# Side-chain changes in a nanobody designed against a DUF2493 domain-containing protein

Target, a DUF2493 domain-containing protein from Eubacteriales: MQKKRREKAVKLAIVGSRTMGEEFYELLEKNVPNGVTTILSGGAKGADSLARRVAQERKIPLEEILPNYKIFGKMAPIVRNREIVQKADLVLCLWDGASPGTRNVIALCMELNKPFQLLEPEL

Starting nanobody binder (both chains numbered sequentially, without an antibody scheme): EVQLLESGGGLVQAGDSLRLSCAASGRTFRIRIMGWFRQAPGKEREFVAAIFGRDGSTYYADSVKGRFTISRDNAKNTVYLQMNSLKPEDTAIYYCAAVPIGKIIPPNHPEGSFYWGQGTQVTVSS

Here is the predicted structure of the unmutated complex.
């Protein structure tokens, strides 16, 4: 009897600056690898809205990980970002070069040895 | 085709200081982040410090905060790691790392998302 092959789960986190509007969708989408089984995002606007559009158009399940201010107060975005990075197999960072939240995610990727790609708009 | 060249390693006593340098050459205009990692015998490579190219923001591992300082010279495409109050636990091979814009390294690549130098040994005796 032959055992049915199992498809490998691949979780892609899409993170980035809140300033990333729809004009950056094509940059993001062309860098989403094939074989992604879940998209993770922070549930905010900007890059997180682009992540929702990628998930919808590619028909990939989306998991939004929201900050829990009730439990973590002002640290909630930092705790949430760590959870996103820990869950991901790969992180795509769409960064405006300035936003502190995205810098925090990039630093977490380095700390946790998480593969990531940095996407920055041209000029 | 970014090459990284580390220098400044050596043997020192606990409490001493060392300054590591990492010069980047090649297609450096795409580099957005430079930093340092280290690997002690029998341990995984661990993050030490990073400096973000656009605004100069720095980030440090908890184990080195207050003792190590990362800085850069943009004109020379060089980053430095000033290591003060060295401890025997800081003994490791120190690797320079660089993160380019837009480069993807497959998730199973052993070196992750970085260009790496060849490493420089730092040994701190008690």
């Amino acid at each position: 009897m032959q055992k049915k092959r199992r498809e490998k789960a691949v979780k892609l986190a899409i993170v980035g600056s809140r300033t990333m509007g729809e004009e950056f969708y094509e940059l993001l989408e062309k860098n989403v690898p094939n074989g992604v089984t879940t998209i993770l995002s922070g549930g905010a606007k900007g890059a997180d809205s682009l992540a929702r559009r990628v998930a919808q158009e590619r028909k990939i399940p989306l998991e939004e990980i929201l900050p829990n201010y009730k439990i973590f107060g002002k640290m909630a975005p930092i705790v949430r970002n760590r959870e996103i990075v820990q869950k991901a197999d790969l992180v795509l960072c769409l960064w405006d070069g300035a936003s502190p939240g995205t810098r925090n995610v990039i630093a977490l990727c380095m700390e946790l040895n998480k593969p990531f790609q940095l996407l920055e708009p041209e000029l | 085709e970014v090459q990284l060249l580390e220098s400044g390693g050596g043997l020192v006593q606990a409490g001493d200081s060392l300054r590591l340098s990492c010069a980047a050459s090649g297609r450096t205009f795409r580099i957005r982040i430079m930093g340092w990692f280290r690997q002690a015998p029998g341990k995984e490579r661990e993050f030490v410090a990073a400096i973000f190219g656009r605004d100069g923001s720095t980030y440090y591992a908890d184990s080195v905060k207050g003792r190590f300082t990362i800085s850069r010279d943009n004109a020379k495409n060089t980053v430095y790691l000033q290591m003060n109050s060295l401890k025997p636990e800081d003994t490791a091979i120190y690797y320079c790392a660089a993160v380019p814009i837009g480069k993807i390294i497959p998730p199973n690549h052993p070196e992750g998302s970085f260009y790496w130098g060849q490493g420089t040994q730092v040994t701190v005796s008690s």

Nothing was measured: all structures and effects on binding were predicted by a model.

## Round 1: Tyr59Ala

Tyr59Ala, in the binder's CDR2, left predicted affinity essentially unchanged. The tyrosine had rested against Ala107 of a target helix, which the alanine only grazed. Binder Ser57 gained a hydrogen bond to target Arg103, while binder Ser113 lost its hold on target Phe116. The ring seemed dispensable here, but the starting design remained the incumbent.

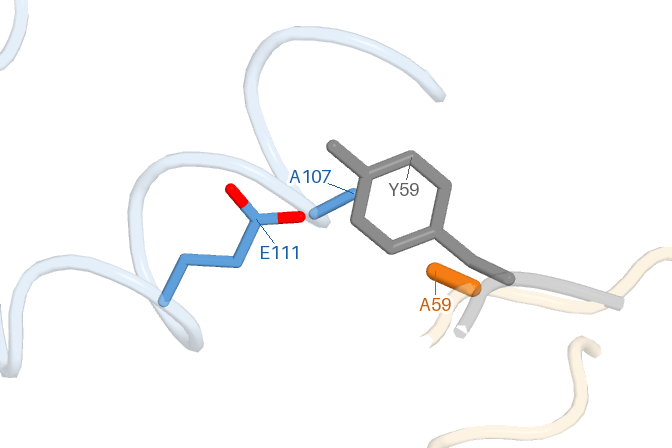
Tyr59Ala, with the old side chain in gray, the new one in orange, and target Ala107 and Glu111 in blue. The close-ups each come from a single predicted structure, whose polar contacts are dashed; some don't hold up in repeat predictions, and the text doesn't count them.

## Round 2: Phe52Arg and Lys103Gly

With Phe52Arg in CDR2 and Lys103Gly in CDR3, predicted affinity fell sharply. The model could not place the binder reliably. Phe52 had lain against target Trp95, Arg103 and Ile106, whereas binder Lys103 had only brushed target Gln117. Putting a positive charge into a largely nonpolar site beside an arginine was the likelier cause, although the glycine may also have loosened CDR3. Neither change was kept.

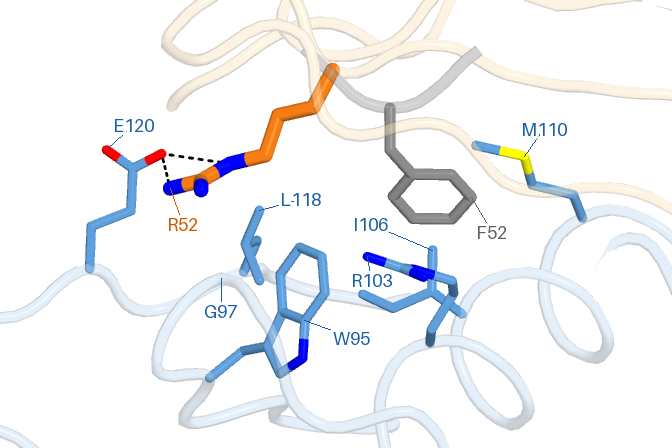
Phe52Arg, with target residues including Trp95, Arg103 and Ile106.

## Round 3: Phe52Leu and Arg54Trp

The CDR2 pair Phe52Leu and Arg54Trp was predicted to bind far worse and was discarded. No dependable binding geometry emerged. Leucine is hydrophobic but lacks the flat face that Phe52 had offered target Trp95. Arg54 had contacted target Gly97 and hydrogen-bonded to the backbone of Asp96, a bond that a bulky indole might not reproduce. Either change could have been responsible.

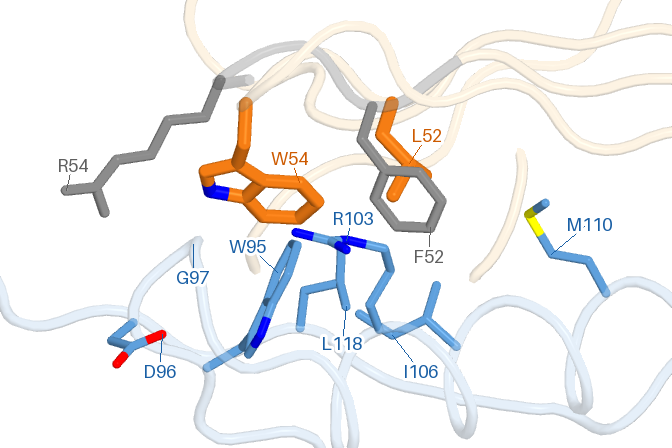
Arg54Trp and Phe52Leu, with target residues including Trp95, Asp96, Gly97 and Arg103.

## Round 4: Arg32Lys and Ser113Val

Arg32Lys in CDR1 and Ser113Val in CDR3 were together expected to hurt binding, so the incumbent stood. Arg32 had lain against target Leu118 and formed a salt bridge with Glu120, but the shorter lysine scarcely reached either. Val113 met target Pro115 and Phe116 but, lacking a hydroxyl, gave up the serine's hydrogen bond to the Phe116 backbone. Binder Ile101 also left target Leu119. The added nonpolar contact apparently did not repay these losses.

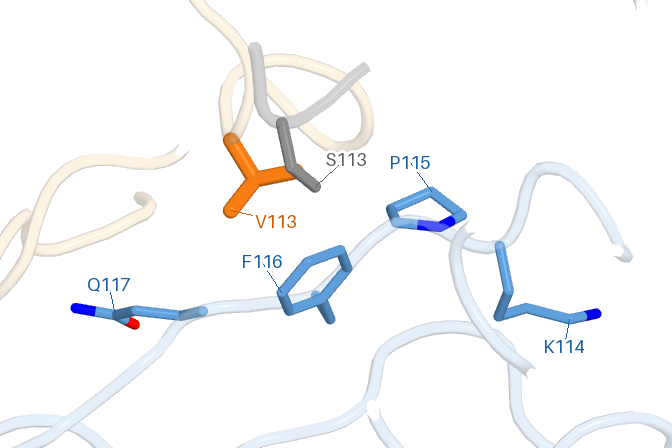
Ser113Val, with target Lys114, Pro115, Phe116 and Gln117.

## Round 5: Phe52Glu and Phe114Met

Combining Phe52Glu with Phe114Met in CDR3 made the nanobody much less likely to bind, by the model, and both were dropped. Its position on the target became uncertain. Glutamate might in principle pair with target Arg103, but burying a carboxylate near Trp95 and Ile106 would probably be costly. The ring of Phe114, which had met target Met110 and Phe116, was removed at the same time, so the effects could not be separated.

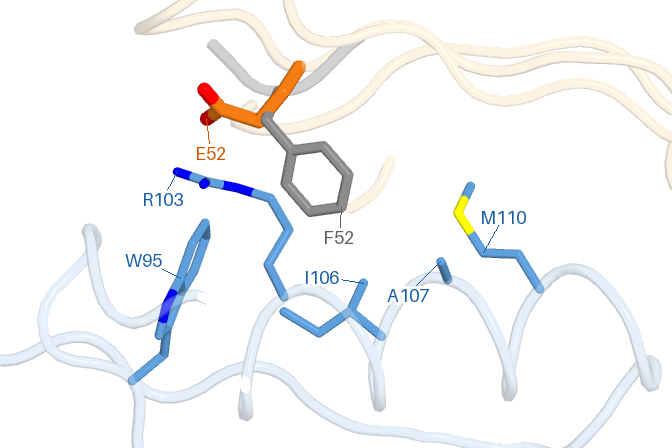
Phe52Glu, with target residues including Trp95, Arg103 and Ile106.

## Round 6: Ser113Thr and Phe114Leu

Predicted affinity held about level after Ser113Thr and Phe114Leu in CDR3, and the incumbent was retained. Neither new residue engaged the target consistently, so their predecessors' contacts with target Met110 and Phe116 disappeared. Binder Arg54 also lost its bond to the target Asp96 backbone. This tolerance suggested that the end of CDR3 contributed little, pointing toward position 52 in round 5 and Arg32Lys in round 4.

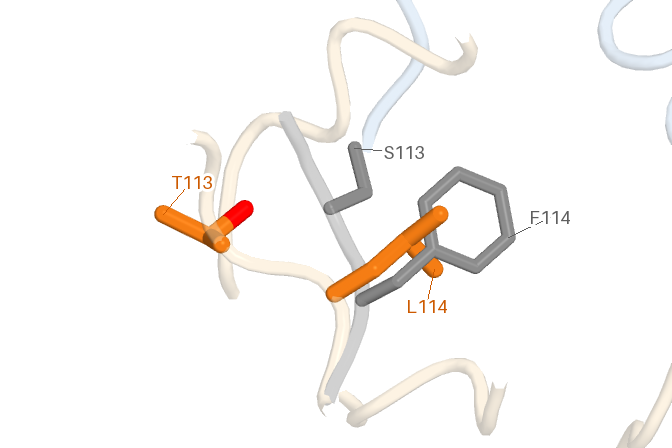
Ser113Thr and Phe114Leu, with the old binder laid onto the new pose and no target residue close enough to draw.

## Round 7: Ser57Ile and Lys103Arg

Ser57Ile in CDR2 and Lys103Arg in CDR3 raised predicted affinity, giving a new incumbent. Ser57 had only skimmed target Arg103, whereas isoleucine settled against it, plausibly along the nonpolar stem of the arginine. At binder position 103, a faint contact with target Gln117 gave way to an equally faint one with Glu122. The isoleucine offered the clearer explanation, though it was not tested alone.

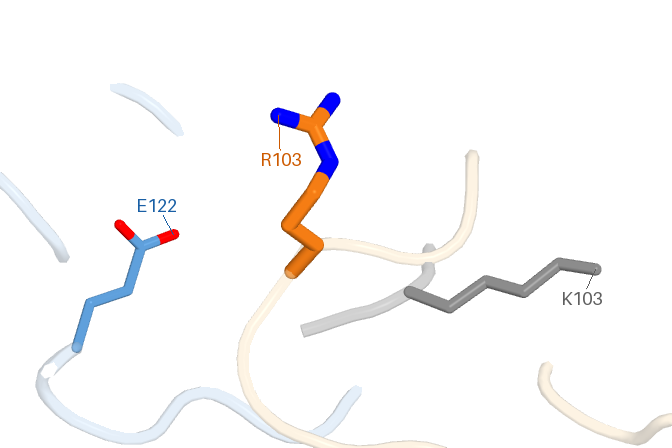
Lys103Arg, with target Glu122 and the old binder laid onto the new pose.

## Round 8: Phe52Leu and Tyr59Phe

Predicted affinity was far lower with Phe52Leu and Tyr59Phe, and the pair was set aside. The model found no convincing complex. In the incumbent, Phe52 had spanned target Trp95, Arg103, Ile106 and Met110, and Tyr59 had met Arg103 and Ala107. Since even alanine had been tolerated at position 59, the smaller, nonaromatic side chain at 52 was the more probable cause.

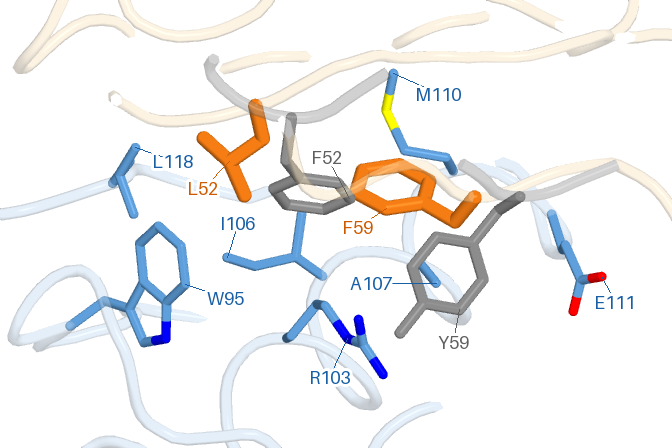
Phe52Leu and Tyr59Phe, with target residues including Trp95, Arg103, Ile106, Ala107 and Met110.

## Round 9: Ile57Ser and Ile101Arg

The reversion Ile57Ser, made with Ile101Arg in CDR3, was predicted to bind worse and was not adopted. Ser57 still contacted target Arg103, though with less nonpolar surface to offer. Arg101 gained a hydrogen bond to the target Glu120 backbone and a salt bridge with Glu122, but lost the isoleucine's contact with Leu118. Polar pairings that compete with water may have been a poor exchange for hydrophobic contact, although the reversion could also explain the decline.

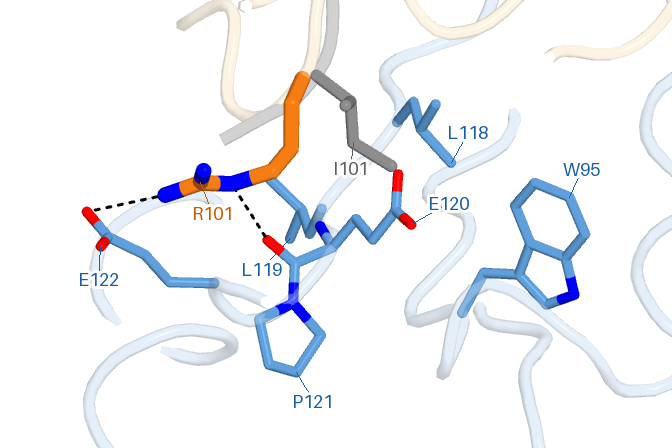
Ile101Arg, with target residues including Leu118, Glu120 and Glu122.

## Round 10: Tyr59Phe and Ser113Gly

Tyr59Phe with Ser113Gly made no appreciable difference to predicted affinity, leaving the incumbent in place. Phe59 preserved the contacts with target Arg103 and Ala107, while Gly113 gave up the serine's hydrogen bond and contact with Phe116. The binder shifted, moving its Ile33 from target Met110 to Trp95 and Ile106 and bringing its Phe52 against Ala107. Tolerance of Phe59 here further implicated Phe52Leu in round 8.

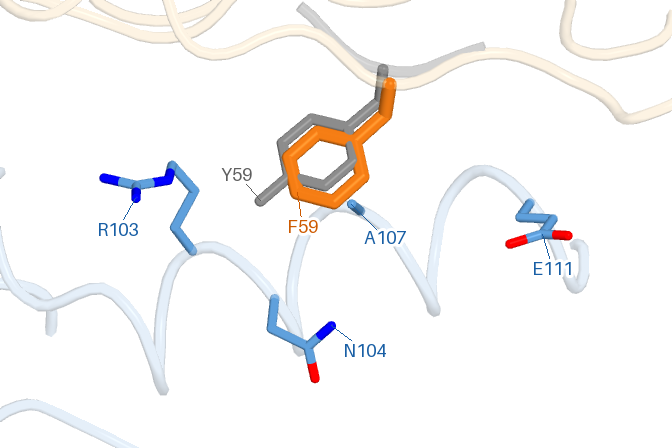
Tyr59Phe, with target Arg103, Asn104, Ala107 and Glu111.

## Round 11: Arg54Lys and Asn108Ser

Predicted affinity rose with Arg54Lys in CDR2 and Asn108Ser in CDR3, and both were carried forward. Arg54 had by then formed a salt bridge with target Glu120, whereas the lysine found no lasting partner. Position 108 stayed free of stable contact before and after. Binder Pro110 newly met Asn113 and Pro115 in a target loop, hinting at a repositioned CDR3, but the changed residues' own contacts did not explain the gain.

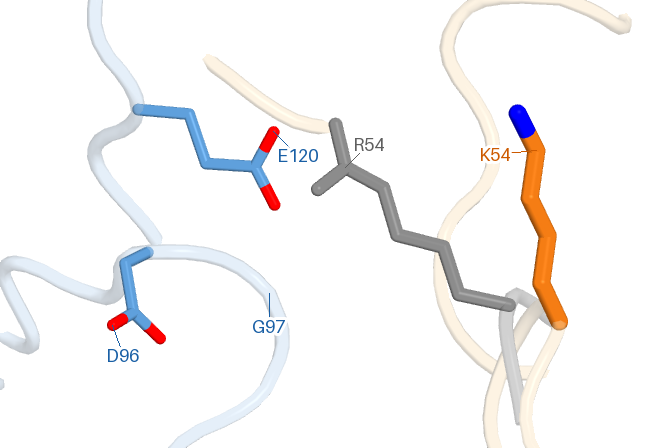
Arg54Lys, with target Asp96, Gly97 and Glu120.

## Round 12: Pro106Arg

The single CDR3 change Pro106Arg was predicted to bind better and joined the incumbent. The proline had made no consistent contact, while the long arginine lay against target Pro115. Elsewhere, binder Arg30 formed a salt bridge with target Glu120, Tyr59 hydrogen-bonded to target Arg103, and the Gly102 backbone bonded to target Gln117. Binder Ile33 and Ala50 left target Met110, and binder Pro107 left target Leu90. Such scattered effects suggested that releasing the proline's backbone constraint let the binder reseat.

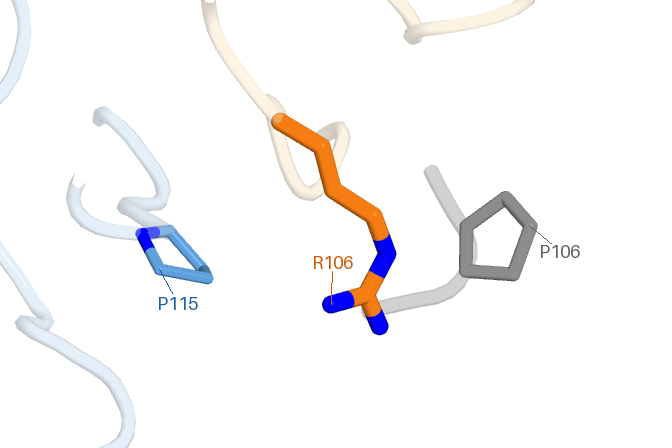
Pro106Arg, with target Pro115 and the old binder laid onto the new pose.

## Round 13: Ile101Tyr and Phe114Leu

Ile101Tyr and Phe114Leu, both in CDR3, were expected to help and were retained. Tyrosine kept the isoleucine's contacts with target Leu118 and Glu120 and added Leu119; its broad ring and polar tip seemed suited to this mixed surface. Leu114 again lost touch with target Met110 and Phe116. Binder Ser108 reached target Asn113, while binder Arg32 lost its salt bridge to Glu120 and Val99 left Leu118. Round 6 made the tyrosine the likelier contributor, without isolating it.

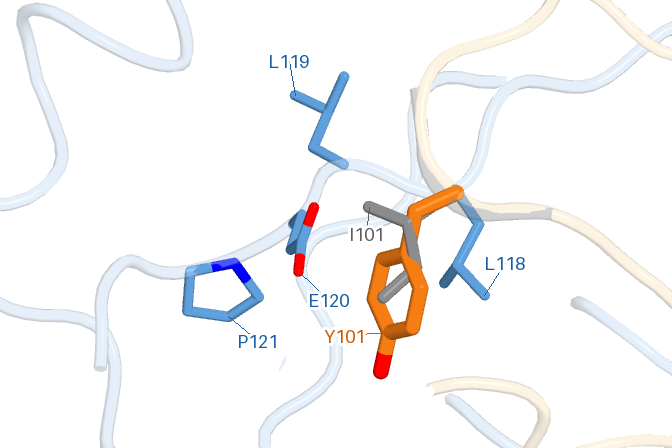
Ile101Tyr, with target Leu118, Leu119, Glu120 and Pro121.

## Round 14: Tyr59Gly and Pro107Tyr

Tyr59Gly in CDR2 and Pro107Tyr in CDR3 lowered predicted affinity steeply and were rejected. Glycine abandoned the tyrosine's hydrogen bond to target Arg103 and its contacts with Asn104 and Ala107. Pro107 had nestled among target Met110, Asn113, Lys114 and Phe116, but the larger tyrosine met only Gln117. The binder moved, breaking the links from its Arg30, Phe52 and Tyr101 to target Glu120, Trp95 and Leu119, respectively. The compact proline was probably hard to replace, though Tyr59 may also have mattered more than in round 1.

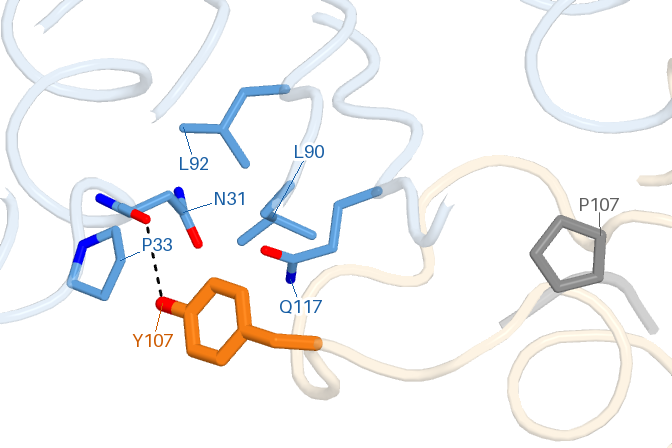
Pro107Tyr, with target residues including Leu90, Leu92 and Gln117, and the old binder laid onto the new pose.

## Round 15: Arg30Glu and Val99Met

With Arg30Glu in CDR1 and Val99Met in CDR3, the design was far less likely to bind, by the model, and the incumbent stayed. Charge reversal removed the salt bridge to target Glu120, although binder Arg32 took it over and also met Leu118. Met99 contacted target Met110 instead of Phe116. Binder Ile33 lost target Trp95 and Ile106, and framework Phe37 lost Met110. The longer methionine may have crowded this hydrophobic center, with repulsion from the glutamate possibly contributing.

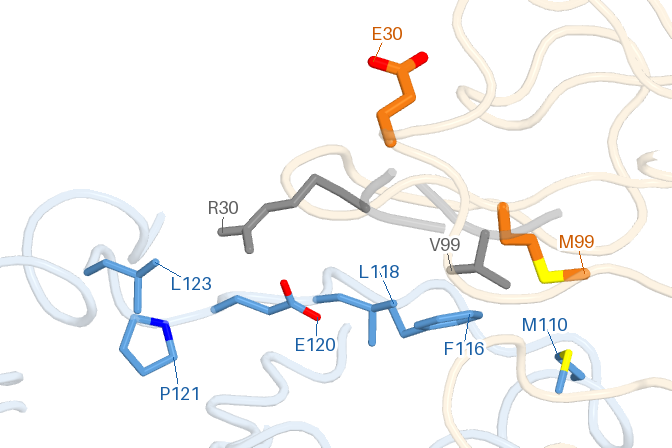
Val99Met and Arg30Glu, with target residues including Met110, Phe116, Leu118 and Glu120.

## Round 16: Ile57Tyr and Arg103Asn

Ile57Tyr in CDR2 and Arg103Asn in CDR3 were predicted to bind about as well as the incumbent and were not taken up. Tyr57 covered target Arg103 as isoleucine had. Binder Asn103, like the arginine it replaced, only skirted target Phe116 and Gln117. Binder Tyr59 traded target Arg103 and Asn104 for contact and a hydrogen bond with Glu111. Both changed positions appeared accommodating.

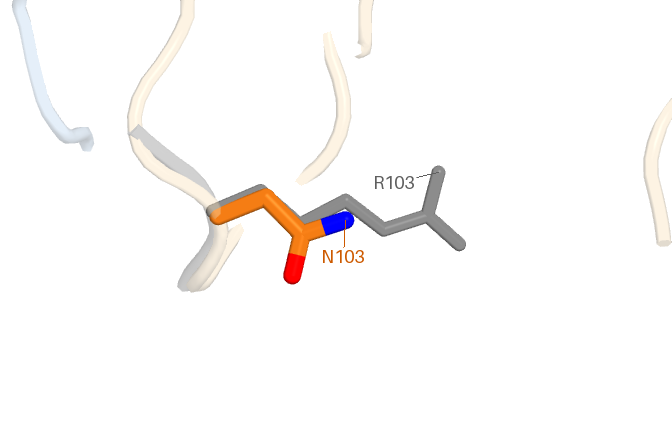
Arg103Asn, with no target residue close enough to draw.

## Round 17: Arg30Ser

Arg30Ser in CDR1 had little effect on predicted affinity, and the incumbent kept its arginine. The short serine lost both the contact and the salt bridge with target Glu120. That pairing therefore seemed expendable, so the fall in round 15 more likely reflected Met99, the introduced negative charge, or both.

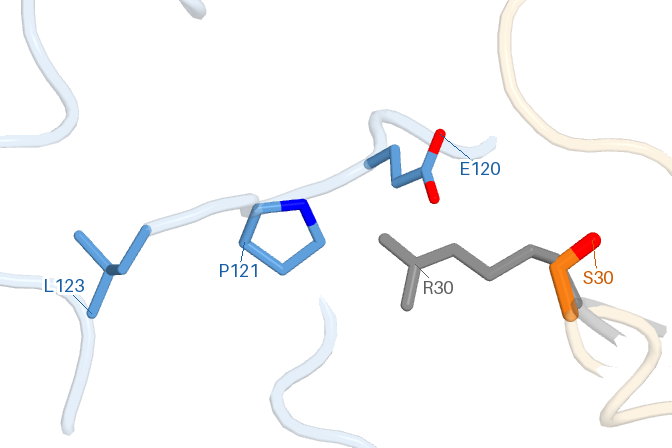
Arg30Ser, with target Glu120, Pro121 and Leu123.

## The best design and what the predictions favored

The round 13 design was the best overall, with a confidently modelled interface and far higher predicted affinity than the start. It carried Arg54Lys, Ser57Ile, Ile101Tyr, Lys103Arg, Pro106Arg, Asn108Ser and Phe114Leu.

Final sequence: EVQLLESGGGLVQAGDSLRLSCAASGRTFRIRIMGWFRQAPGKEREFVAAIFGKDGITYYADSVKGRFTISRDNAKNTVYLQMNSLKPEDTAIYYCAAVPYGRIIRPSHPEGSLYWGQGTQVTVSS

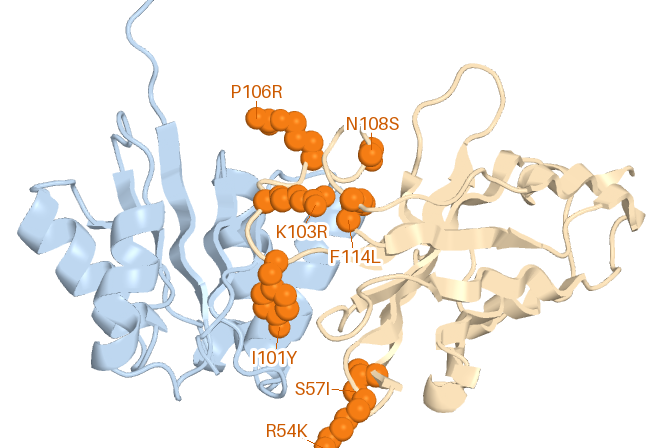
The final complex, with the target in pale blue, the binder in pale orange and side chains that differ from the start as orange spheres.

The predictions favored nonpolar coverage of target Trp95 and the helix bearing Arg103, Ile106, Ala107 and Met110. Binder Phe52 appeared central, supported by Ile33 and framework Phe37 and Phe47. Position 57 suited isoleucine or tyrosine against target Arg103, and position 59 accepted either aromatic ring tried.

Along the target strand from Phe116 to Leu118, CDR3 supplied backbone hydrogen bonds through Gly102 and Ile105. The favored side chains around them were compact at Val99 and Pro107, aromatic at Tyr101, and long and flexible at Arg106. Binder Ser113, Phe114 and the Arg30 salt bridge seemed dispensable.

The predictions argued most consistently against replacing Phe52 with leucine or a charged residue. They also cautioned against bulk at binder positions 99 and 107, an acid at 30, lysine at 32 in the starting design, and trading hydrophobic contact at 101 for a salt bridge, though all of these warnings rested on paired changes.